# Designing a nanobody against a carbohydrate-binding protein

## The starting design

Our target is a carbohydrate-binding protein from a Bacillota bacterium, and the sequence shown may be only one domain of it. Every pose and every verdict in this talk comes from computation; nothing here has been measured at the bench.

Target: MQDVFVDGRIAVKPMPVYQGRRATVKYKGLLAQSGAQKVYMHVGYGQDWKNSTDIPMSYVGGQCWQTDVTIDGTDRLNFCFRDNGGNWDNNWGMNWAVEIL

The binder is a nanobody, numbered straight along the chain rather than by an antibody scheme.

Starting binder: QVQLQESGGGLVQAGGSLRLSCAASGRISSILYMGWFRQAPGKEREFVAAVRWSSGRTYYADSVKGRFTISRDNAKNTVFLQMNSLKPEDTAVYYCAGEKKLTYPSGSSDSAYWGKGTQVTVSS

Here is the predicted structure of the unmutated complex.
Amino acid sequence: MQDVFVDGRIAVKPMPVYQGRRATVKYKGLLAQSGAQKVYMHVGYGQDWKNSTDIPMSYVGGQCWQTDVTIDGTDRLNFCFRDNGGNWDNNWGMNWAVEIL
Amino acid sequence: QVQLQESGGGLVQAGGSLRLSCAASGRISSILYMGWFRQAPGKEREFVAAVRWSSGRTYYADSVKGRFTISRDNAKNTVFLQMNSLKPEDTAVYYCAGEKKLTYPSGSSDSAYWGKGTQVTVSS
């Protein structure tokens, strides 16, 4: 089963995500294509990015990074990405969001 | 501090071509990437293409790969989007964007500069 990448940069499975369950996130955006040595997923919940945290991602080949996220909040999962050198990919300020059911 | 001005939009028949331009002025040294996004009515703004300013390396959304080409002219601080084999589903307002270097994320942040947009309409 192939992952569905939105505009070629991110994939979330399942979509939408469910409170209390896991989702798998894959990332092939600008940090990955620029050769980052470490990538972290920065997540938060709702409009205010409540309970924000950084989740280390694993390289899975093909300039792709992956992690599982346990959905510990409500409303929506907001996220963006950073490397270990102070660089961020926040989708030109729009970030990414997935609805939580 | 950075102004972006798009041009080159218009009406074109399916299968046709358009070339968009984006001229950047102001404090452009803070920009790492220049790119194009588009927004069709009733849809969210989506990524189209980007170029890393320092190296010229290009990036494309899967939906436009092979049909669109982004390029730059460093002397004129201008980015171009050559759009070939246009389809009705390419109809949208196209926005030029410049991404700044960030040290941390923000919500609805001003982490990027945006142009006002240029309309592209592809008729069948």

In the modelled complex, the target's W92 sits in the middle of things. The binder's F37, F47, A50, A97, A112 and W114 all rest against it. To one side, CDR1 and CDR2 meet a target patch around L30, Q33 and S34: Y33 and Y59 lie on L30, while R57 hydrogen-bonds to the backbone of Q33. To the other side, CDR3 runs past W88, D89 and N90. There E99 hydrogen-bonds to the backbone of W92 but sits close to D89, another acid. This is our first incumbent, and each mutant is compared with the incumbent of its moment.

## Y59V

The first mutant trades a CDR2 tyrosine for a smaller, purely greasy valine. Predicted binding is unchanged, and the incumbent stays. Y59 lies on the target's L30 and Q33; V59 keeps both and adds R9. Elsewhere, the binder's Y33 loses its hydrogen bond to S34. Perhaps the gains and losses simply offset one another.

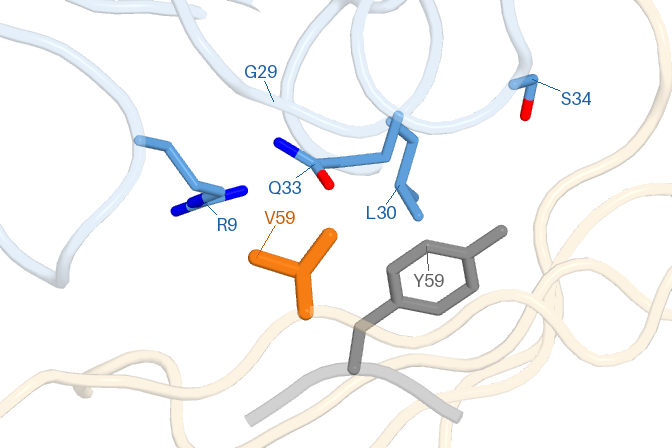
Y59V beside target residues R9, L30, Q33 and S34, with the old side chain in gray, the new one in orange and the target in blue. Throughout, dashed lines are the polar contacts of just the one model drawn; the text goes by what most predictions agree on, which may be fewer bonds.

## S108R

Next, a short CDR3 serine becomes a long, charged arginine. Again predicted binding is unchanged, so the swap is not kept. S108 only grazes the target's G93, whereas R108 reaches H42 for a hydrogen bond and lies against H42 and W49. The price is paid nearby: S111 drops its hydrogen bonds to N90 and to the backbone of G93. New contacts bought with old ones may explain the level result.

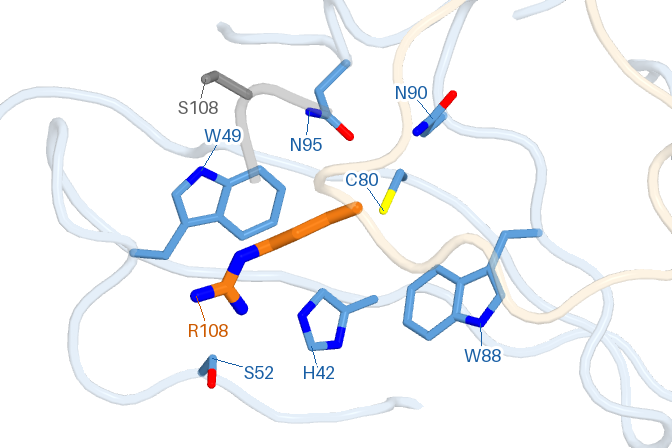
S108R near target residues H42, W49, N90 and N95, with the old binder laid onto the new pose.

## G98Y

Here a CDR3 glycine, with no side chain at all, becomes a bulky tyrosine. The modelled interface scarcely changes in quality, and the incumbent stands. Both G98 and Y98 make only light contact with the target's W92, so the added ring finds little to do. Y33 loses its hydrogen bond to S34 and F47 its packing on D7, but E99 also moves out of its uneasy closeness to D89.

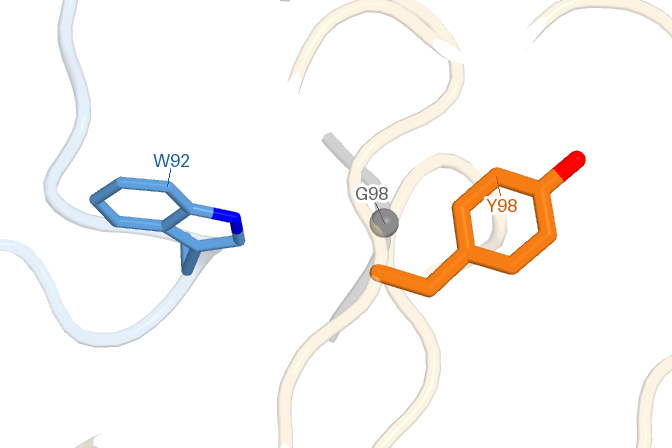
G98Y beside the target's W92.

## E99K

This CDR3 swap reverses a charge, from acid to base. The mutant outperforms the incumbent in silico and takes its place, so K99 is carried forward. E99 holds the backbone of W92 but sits near the target's D89, where like charges repel. K99 still packs on W92, and its side chain now hydrogen-bonds to the backbone of W88. The likely reason is charge: a positive group suits the neighbourhood of D89 better than a negative one.

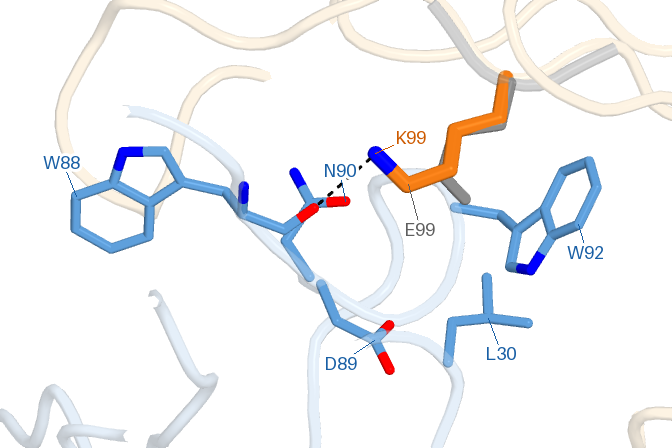
E99K near target residues W88, D89, N90 and W92.

## G98Y, with K99 in place

The same glycine-to-tyrosine swap returns on the new incumbent. This time the mutant underperforms in silico, and G98 stays. The glycine brushes W92; for the tyrosine, the model gives no pose firm enough to read contacts from. One plausible inference is that a large ring is hard to fit where glycine leaves space, though the contacts cannot confirm it.

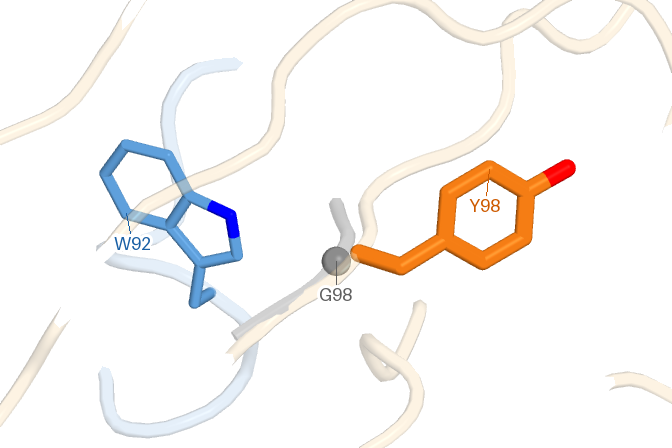
G98Y beside the target's W92, on the design carrying K99.

## A97L

Now a small CDR3 alanine, sitting against the target's W92, becomes a larger leucine. There is a large predicted loss, and A97 remains. Leucine is just as greasy as alanine, so polarity is not the obvious problem. Size is the better suspect: the extra bulk may not fit between binder and W92. The mutant's own placement is too uncertain to show this directly.

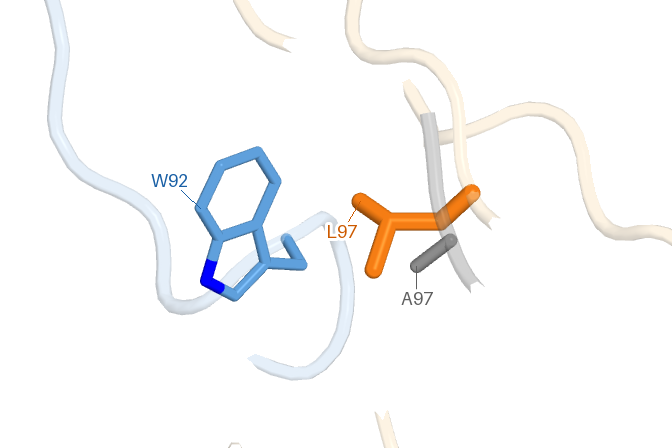
A97L against the target's W92.

## Y104L

Further along CDR3, a tyrosine gives way to leucine. Predicted binding is unchanged, and the incumbent keeps its tyrosine. Before and after, residue 104 makes only glancing contact with the target's W88. A side chain that contributes so little can probably be exchanged at little cost.

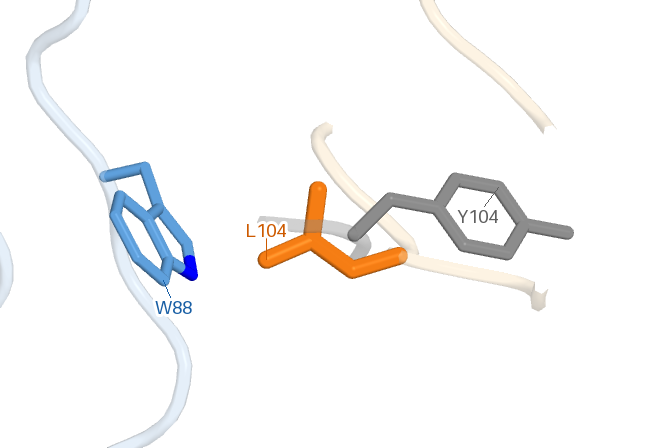
Y104L near the target's W88.

## Y33R

In CDR1, an aromatic tyrosine becomes a charged arginine. This mutant is expected to be a much weaker binder, so Y33 stays. The tyrosine lies against the target's L30 and W92, a largely nonpolar setting. Arginine brings a charge that probably suits those neighbours less well, although no dependable pose exists to show where it goes.

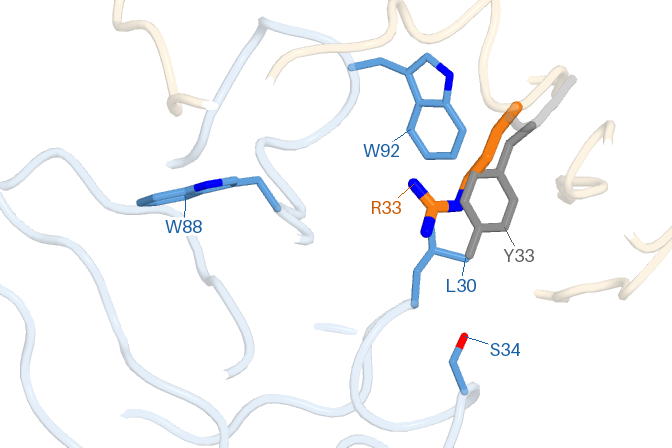
Y33R near target residues L30, S34, W88 and W92.

## A112I

Another small CDR3 alanine is enlarged, this time to a branched isoleucine. The modelled interface deteriorates badly, and A112 is retained. Like A97, the binder's A112 rests directly on the target's W92. The simplest inference is again crowding, since isoleucine keeps the greasy character but adds bulk. The model does not settle on a position for it.

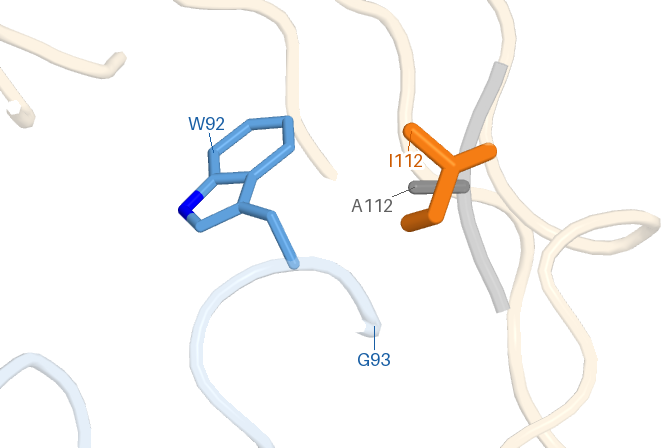
A112I near target residues W92 and G93.

## G98L, L102F and S111G

Three CDR3 swaps arrive together: glycine to leucine, leucine to phenylalanine, and serine to glycine. Predicted binding is reduced, and none is kept. In the incumbent, L102 packs on the target's W88 and N90, and S111 hydrogen-bonds to N90. Glycine at 111 has no side chain with which to make that bond, which may contribute. With three changes at once and no reliable pose, the loss cannot be assigned to any one of them.

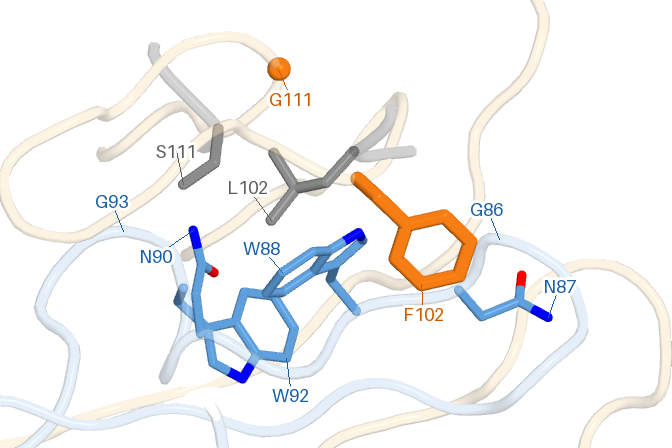
L102F and S111G near target residues W88, N90, W92 and G93, with the variant laid onto the earlier design's pose.

## R57S, K99E and T103L

This triple shortens a CDR2 arginine, returns position 99 to glutamate, and makes a CDR3 threonine greasy. The mutant is expected to be a weaker binder, so all three are dropped. R57 would lose its long reach to the backbone of the target's Q33, and E99 would again place an acid near D89. Either could matter, but the swaps are not separated here, and the new contacts cannot be read with confidence.

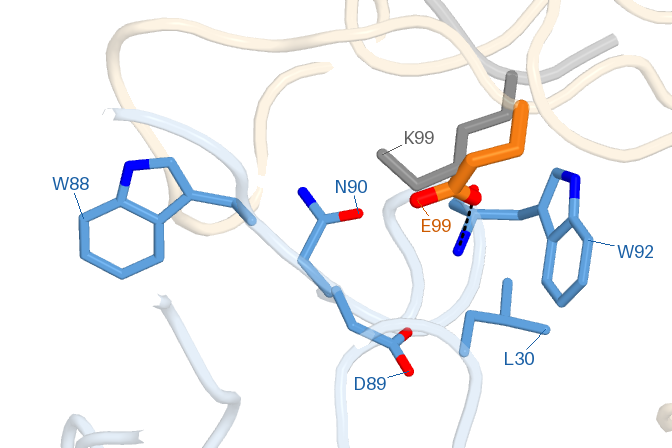
K99E near target residues W88, D89, N90 and W92.

## R52Y

A CDR2 arginine becomes tyrosine. The predicted loss is large, and R52 stays. This is a puzzle: in the incumbent, R52 has no lasting contact with the target, and the mutant's pose is unsettled. The contacts do not explain why the swap costs so much.

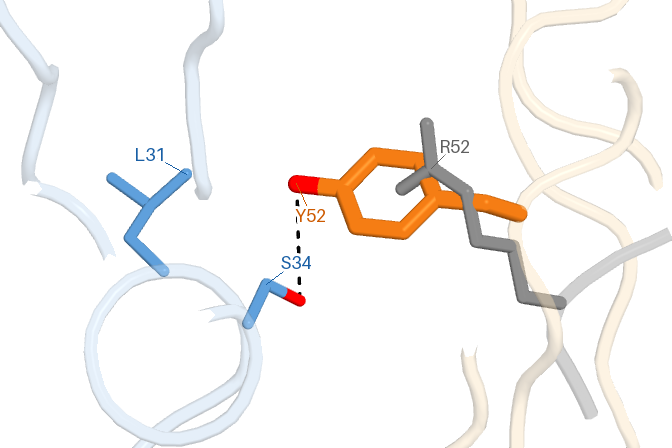
R52Y near target residues L31 and S34.

## S108R, with K99 in place

The serine-to-arginine swap comes back, now on a binder with K99. Predicted binding is improved, and R108 joins K99 in the incumbent. As before, the arginine hydrogen-bonds to the target's H42 and packs on H42 and W49, while the binder's backbone at 108 bonds to N90 and N95. S111 loses its bond to N90, but the backbone of D110 gains one there. Arginine's length and polarity plausibly let it use a region serine cannot reach. Why this pays only now is not clear from the contacts.

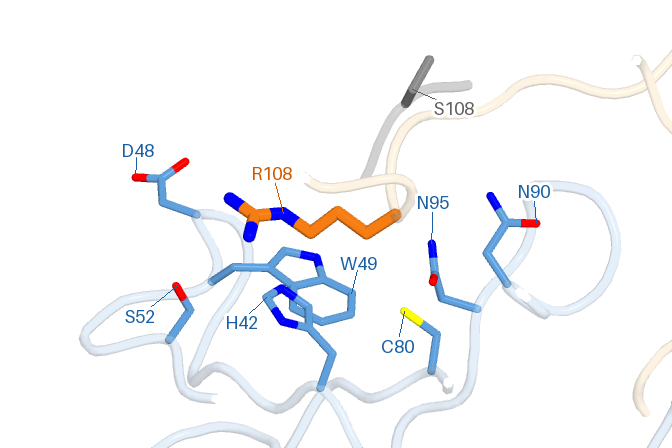
S108R near target residues H42, W49, N90 and N95, with the old binder laid onto the new pose.

## Y59V, with K99 and R108 in place

Valine gets a second hearing at position 59. This time the mutant underperforms in silico, and Y59 holds its place. In this incumbent, the tyrosine packs on the target's L30 and Q33 and hydrogen-bonds to S34. Valine touches R9 and Q33 but cannot make a side-chain hydrogen bond, a likely part of the cost. R52 does pick up S34 instead, yet K99 loses its bond to the backbone of W88.

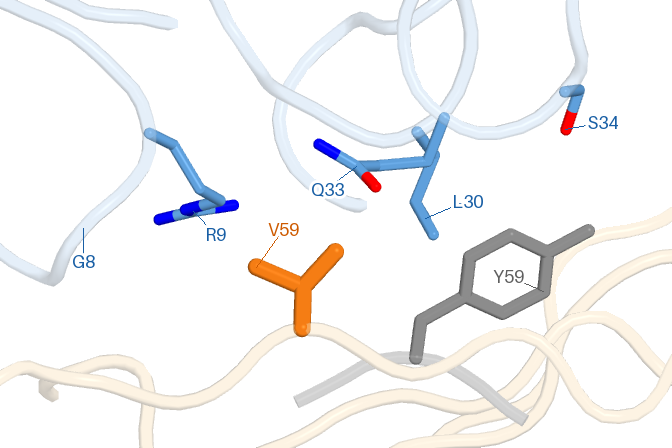
Y59V near target residues R9, L30, Q33 and S34, on the design carrying K99 and R108.

## Y33L, S106H and A112G

Another triple: CDR1 tyrosine to leucine, and in CDR3 serine to histidine and alanine to glycine. There is a predicted loss, and the incumbent is untouched. L33 keeps the target's W92 but gives up L30; H106 merely grazes H42; G112 has only a light touch on W92 where A112 packed. Meanwhile, R108 loses its contacts with H42. The weakened packing fits the result, but the blame cannot be divided.

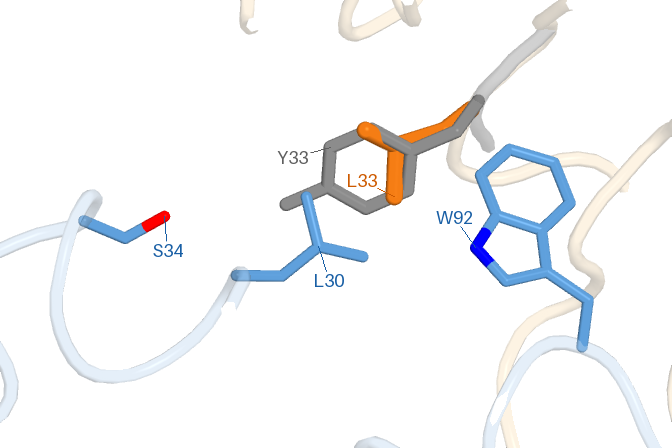
Y33L near target residues L30, S34 and W92.

## Y33F

Now position 33 changes alone, and gently: phenylalanine is tyrosine without the hydroxyl. Even so, predicted binding is reduced, and Y33 stays. Both rings pack on the target's L30 and W92, so the listed contacts look the same. They do not tell us what the missing hydroxyl was worth.

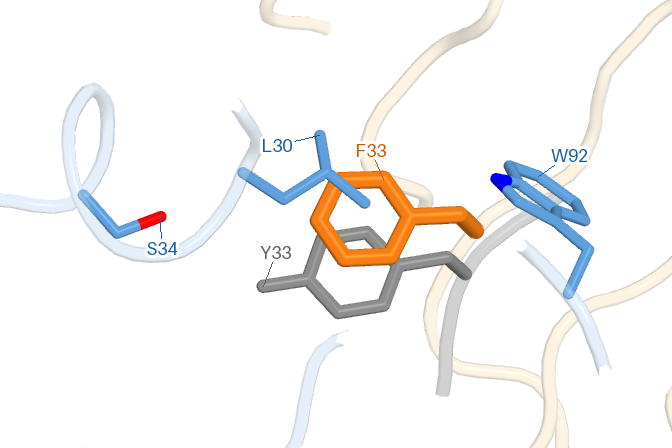
Y33F near target residues L30, S34 and W92.

## P105V

In CDR3, a rigid proline becomes valine. The modelled interface holds level, and the proline is kept. P105 has no steady partner on the target, and V105 only skims W88. With so little contact either way, a flat result is unsurprising.

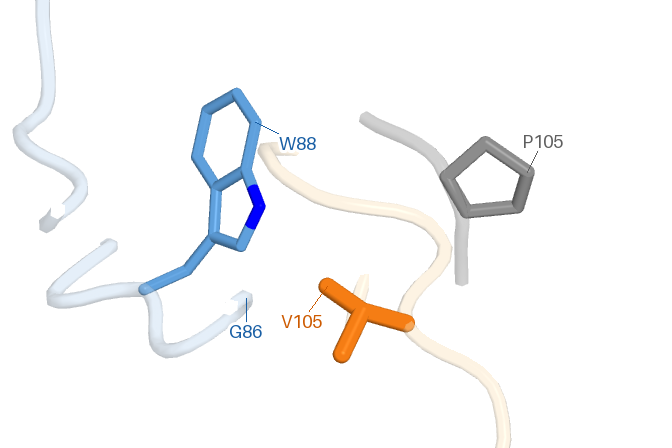
P105V near target residues G86 and W88, with the old binder laid onto the new pose.

## Y59R

Position 59 now receives a long, charged arginine. The mutant is expected to be a far weaker binder, and Y59 remains. The tyrosine it replaces packs on the target's L30 and Q33 and bonds to S34. Positive charge may be unwelcome here, because the target's own R9 is close enough for V59 to touch in earlier mutants. The arginine's pose is too uncertain to test that idea.

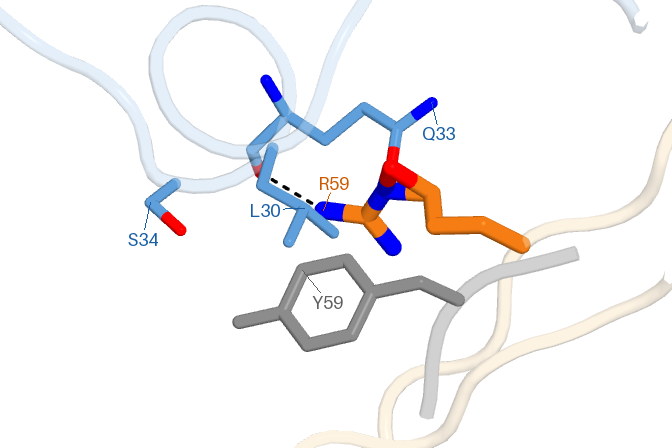
Y59R near target residues L30, Q33 and S34.

## Y33F, R57G and Y59V

This mutant combines two swaps we have met with a new one, arginine to glycine at position 57. It outperforms the incumbent in silico by a wide margin, and all three swaps are carried forward. F33 packs on the target's L30, W92 and now D89; V59 packs on R9, L30 and Q33. G57 gives up the arginine's bond to the backbone of Q33 and touches the patch only lightly. A50 gains L30, F47 gains W92 and L32 gains N87, while R45 loses M94 and K99 its packing on W92.

Y33F and Y59V each lose ground alone on this same incumbent. The gain therefore depends on R57G, on the combination, or on both; R57G is never tried alone. A smaller residue at 57 may let the greasy neighbours settle more closely.

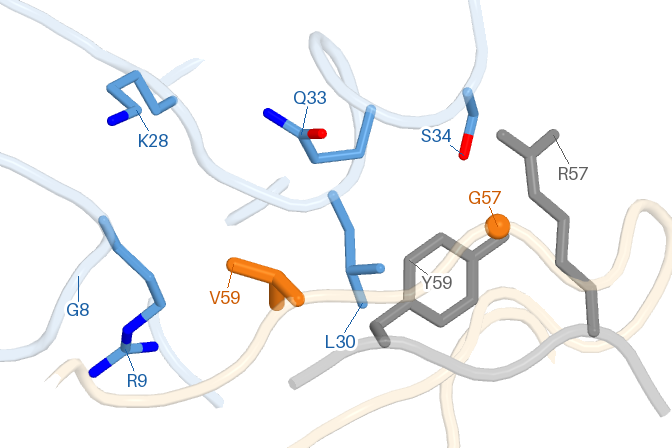
Y59V and R57G near target residues R9, L30, Q33 and S34.

## The best design

With the last mutant told, the best design overall is this final incumbent, carrying Y33F, R57G, Y59V, E99K and S108R. It is expected to be a far stronger binder than the starting design.

Final binder: QVQLQESGGGLVQAGGSLRLSCAASGRISSILFMGWFRQAPGKEREFVAAVRWSSGGTVYADSVKGRFTISRDNAKNTVFLQMNSLKPEDTAVYYCAGKKKLTYPSGRSDSAYWGKGTQVTVSS

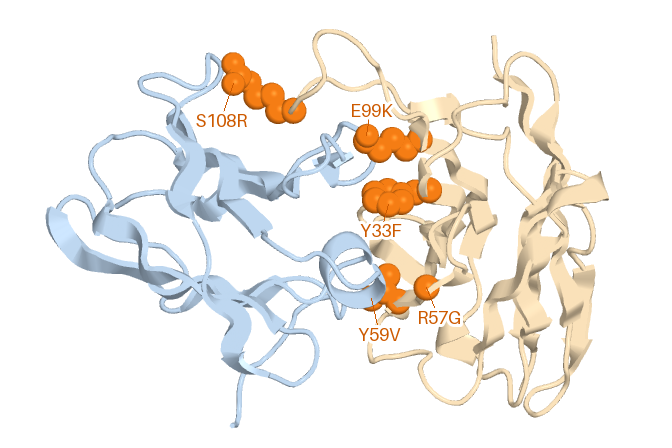
The whole final complex, with the target in pale blue, the binder in pale orange, and the side chains that differ from the start as orange spheres.

## What this target wants from a binder

The predictions favor a snug, mostly nonpolar surface around the target's W92. The binder's F37, F47 and W114 supply aromatic bulk, while A97 and A112 need to stay small: enlarging either one brings a large predicted loss. Glycine is also the safer choice at 98, where tyrosine is neutral at first and costly later.

Over the target's L30, position 33 favors an aromatic ring. Tyrosine is better when changed alone, phenylalanine appears in the best design, and arginine fares badly. Position 59 accepts tyrosine or valine depending on its surroundings, but not arginine. Glycine at 57 belongs to the best combination, though its own share is unknown. R52 is best left alone, for reasons the contacts do not reveal.

Toward the target's D89, position 99 favors a positive lysine over a negative glutamate. Position 108 favors a long, polar arginine that can reach H42 and W49, at least once K99 is present. Positions 104 and 105 matter less, as their swaps change little.

What to avoid, then, is bulk against W92, acid beside D89, and arginine at 33 or 59. The broader lesson is that a swap's value depends on its company: Y59V is predicted to be neutral, harmful, or part of a large gain, depending on what surrounds it.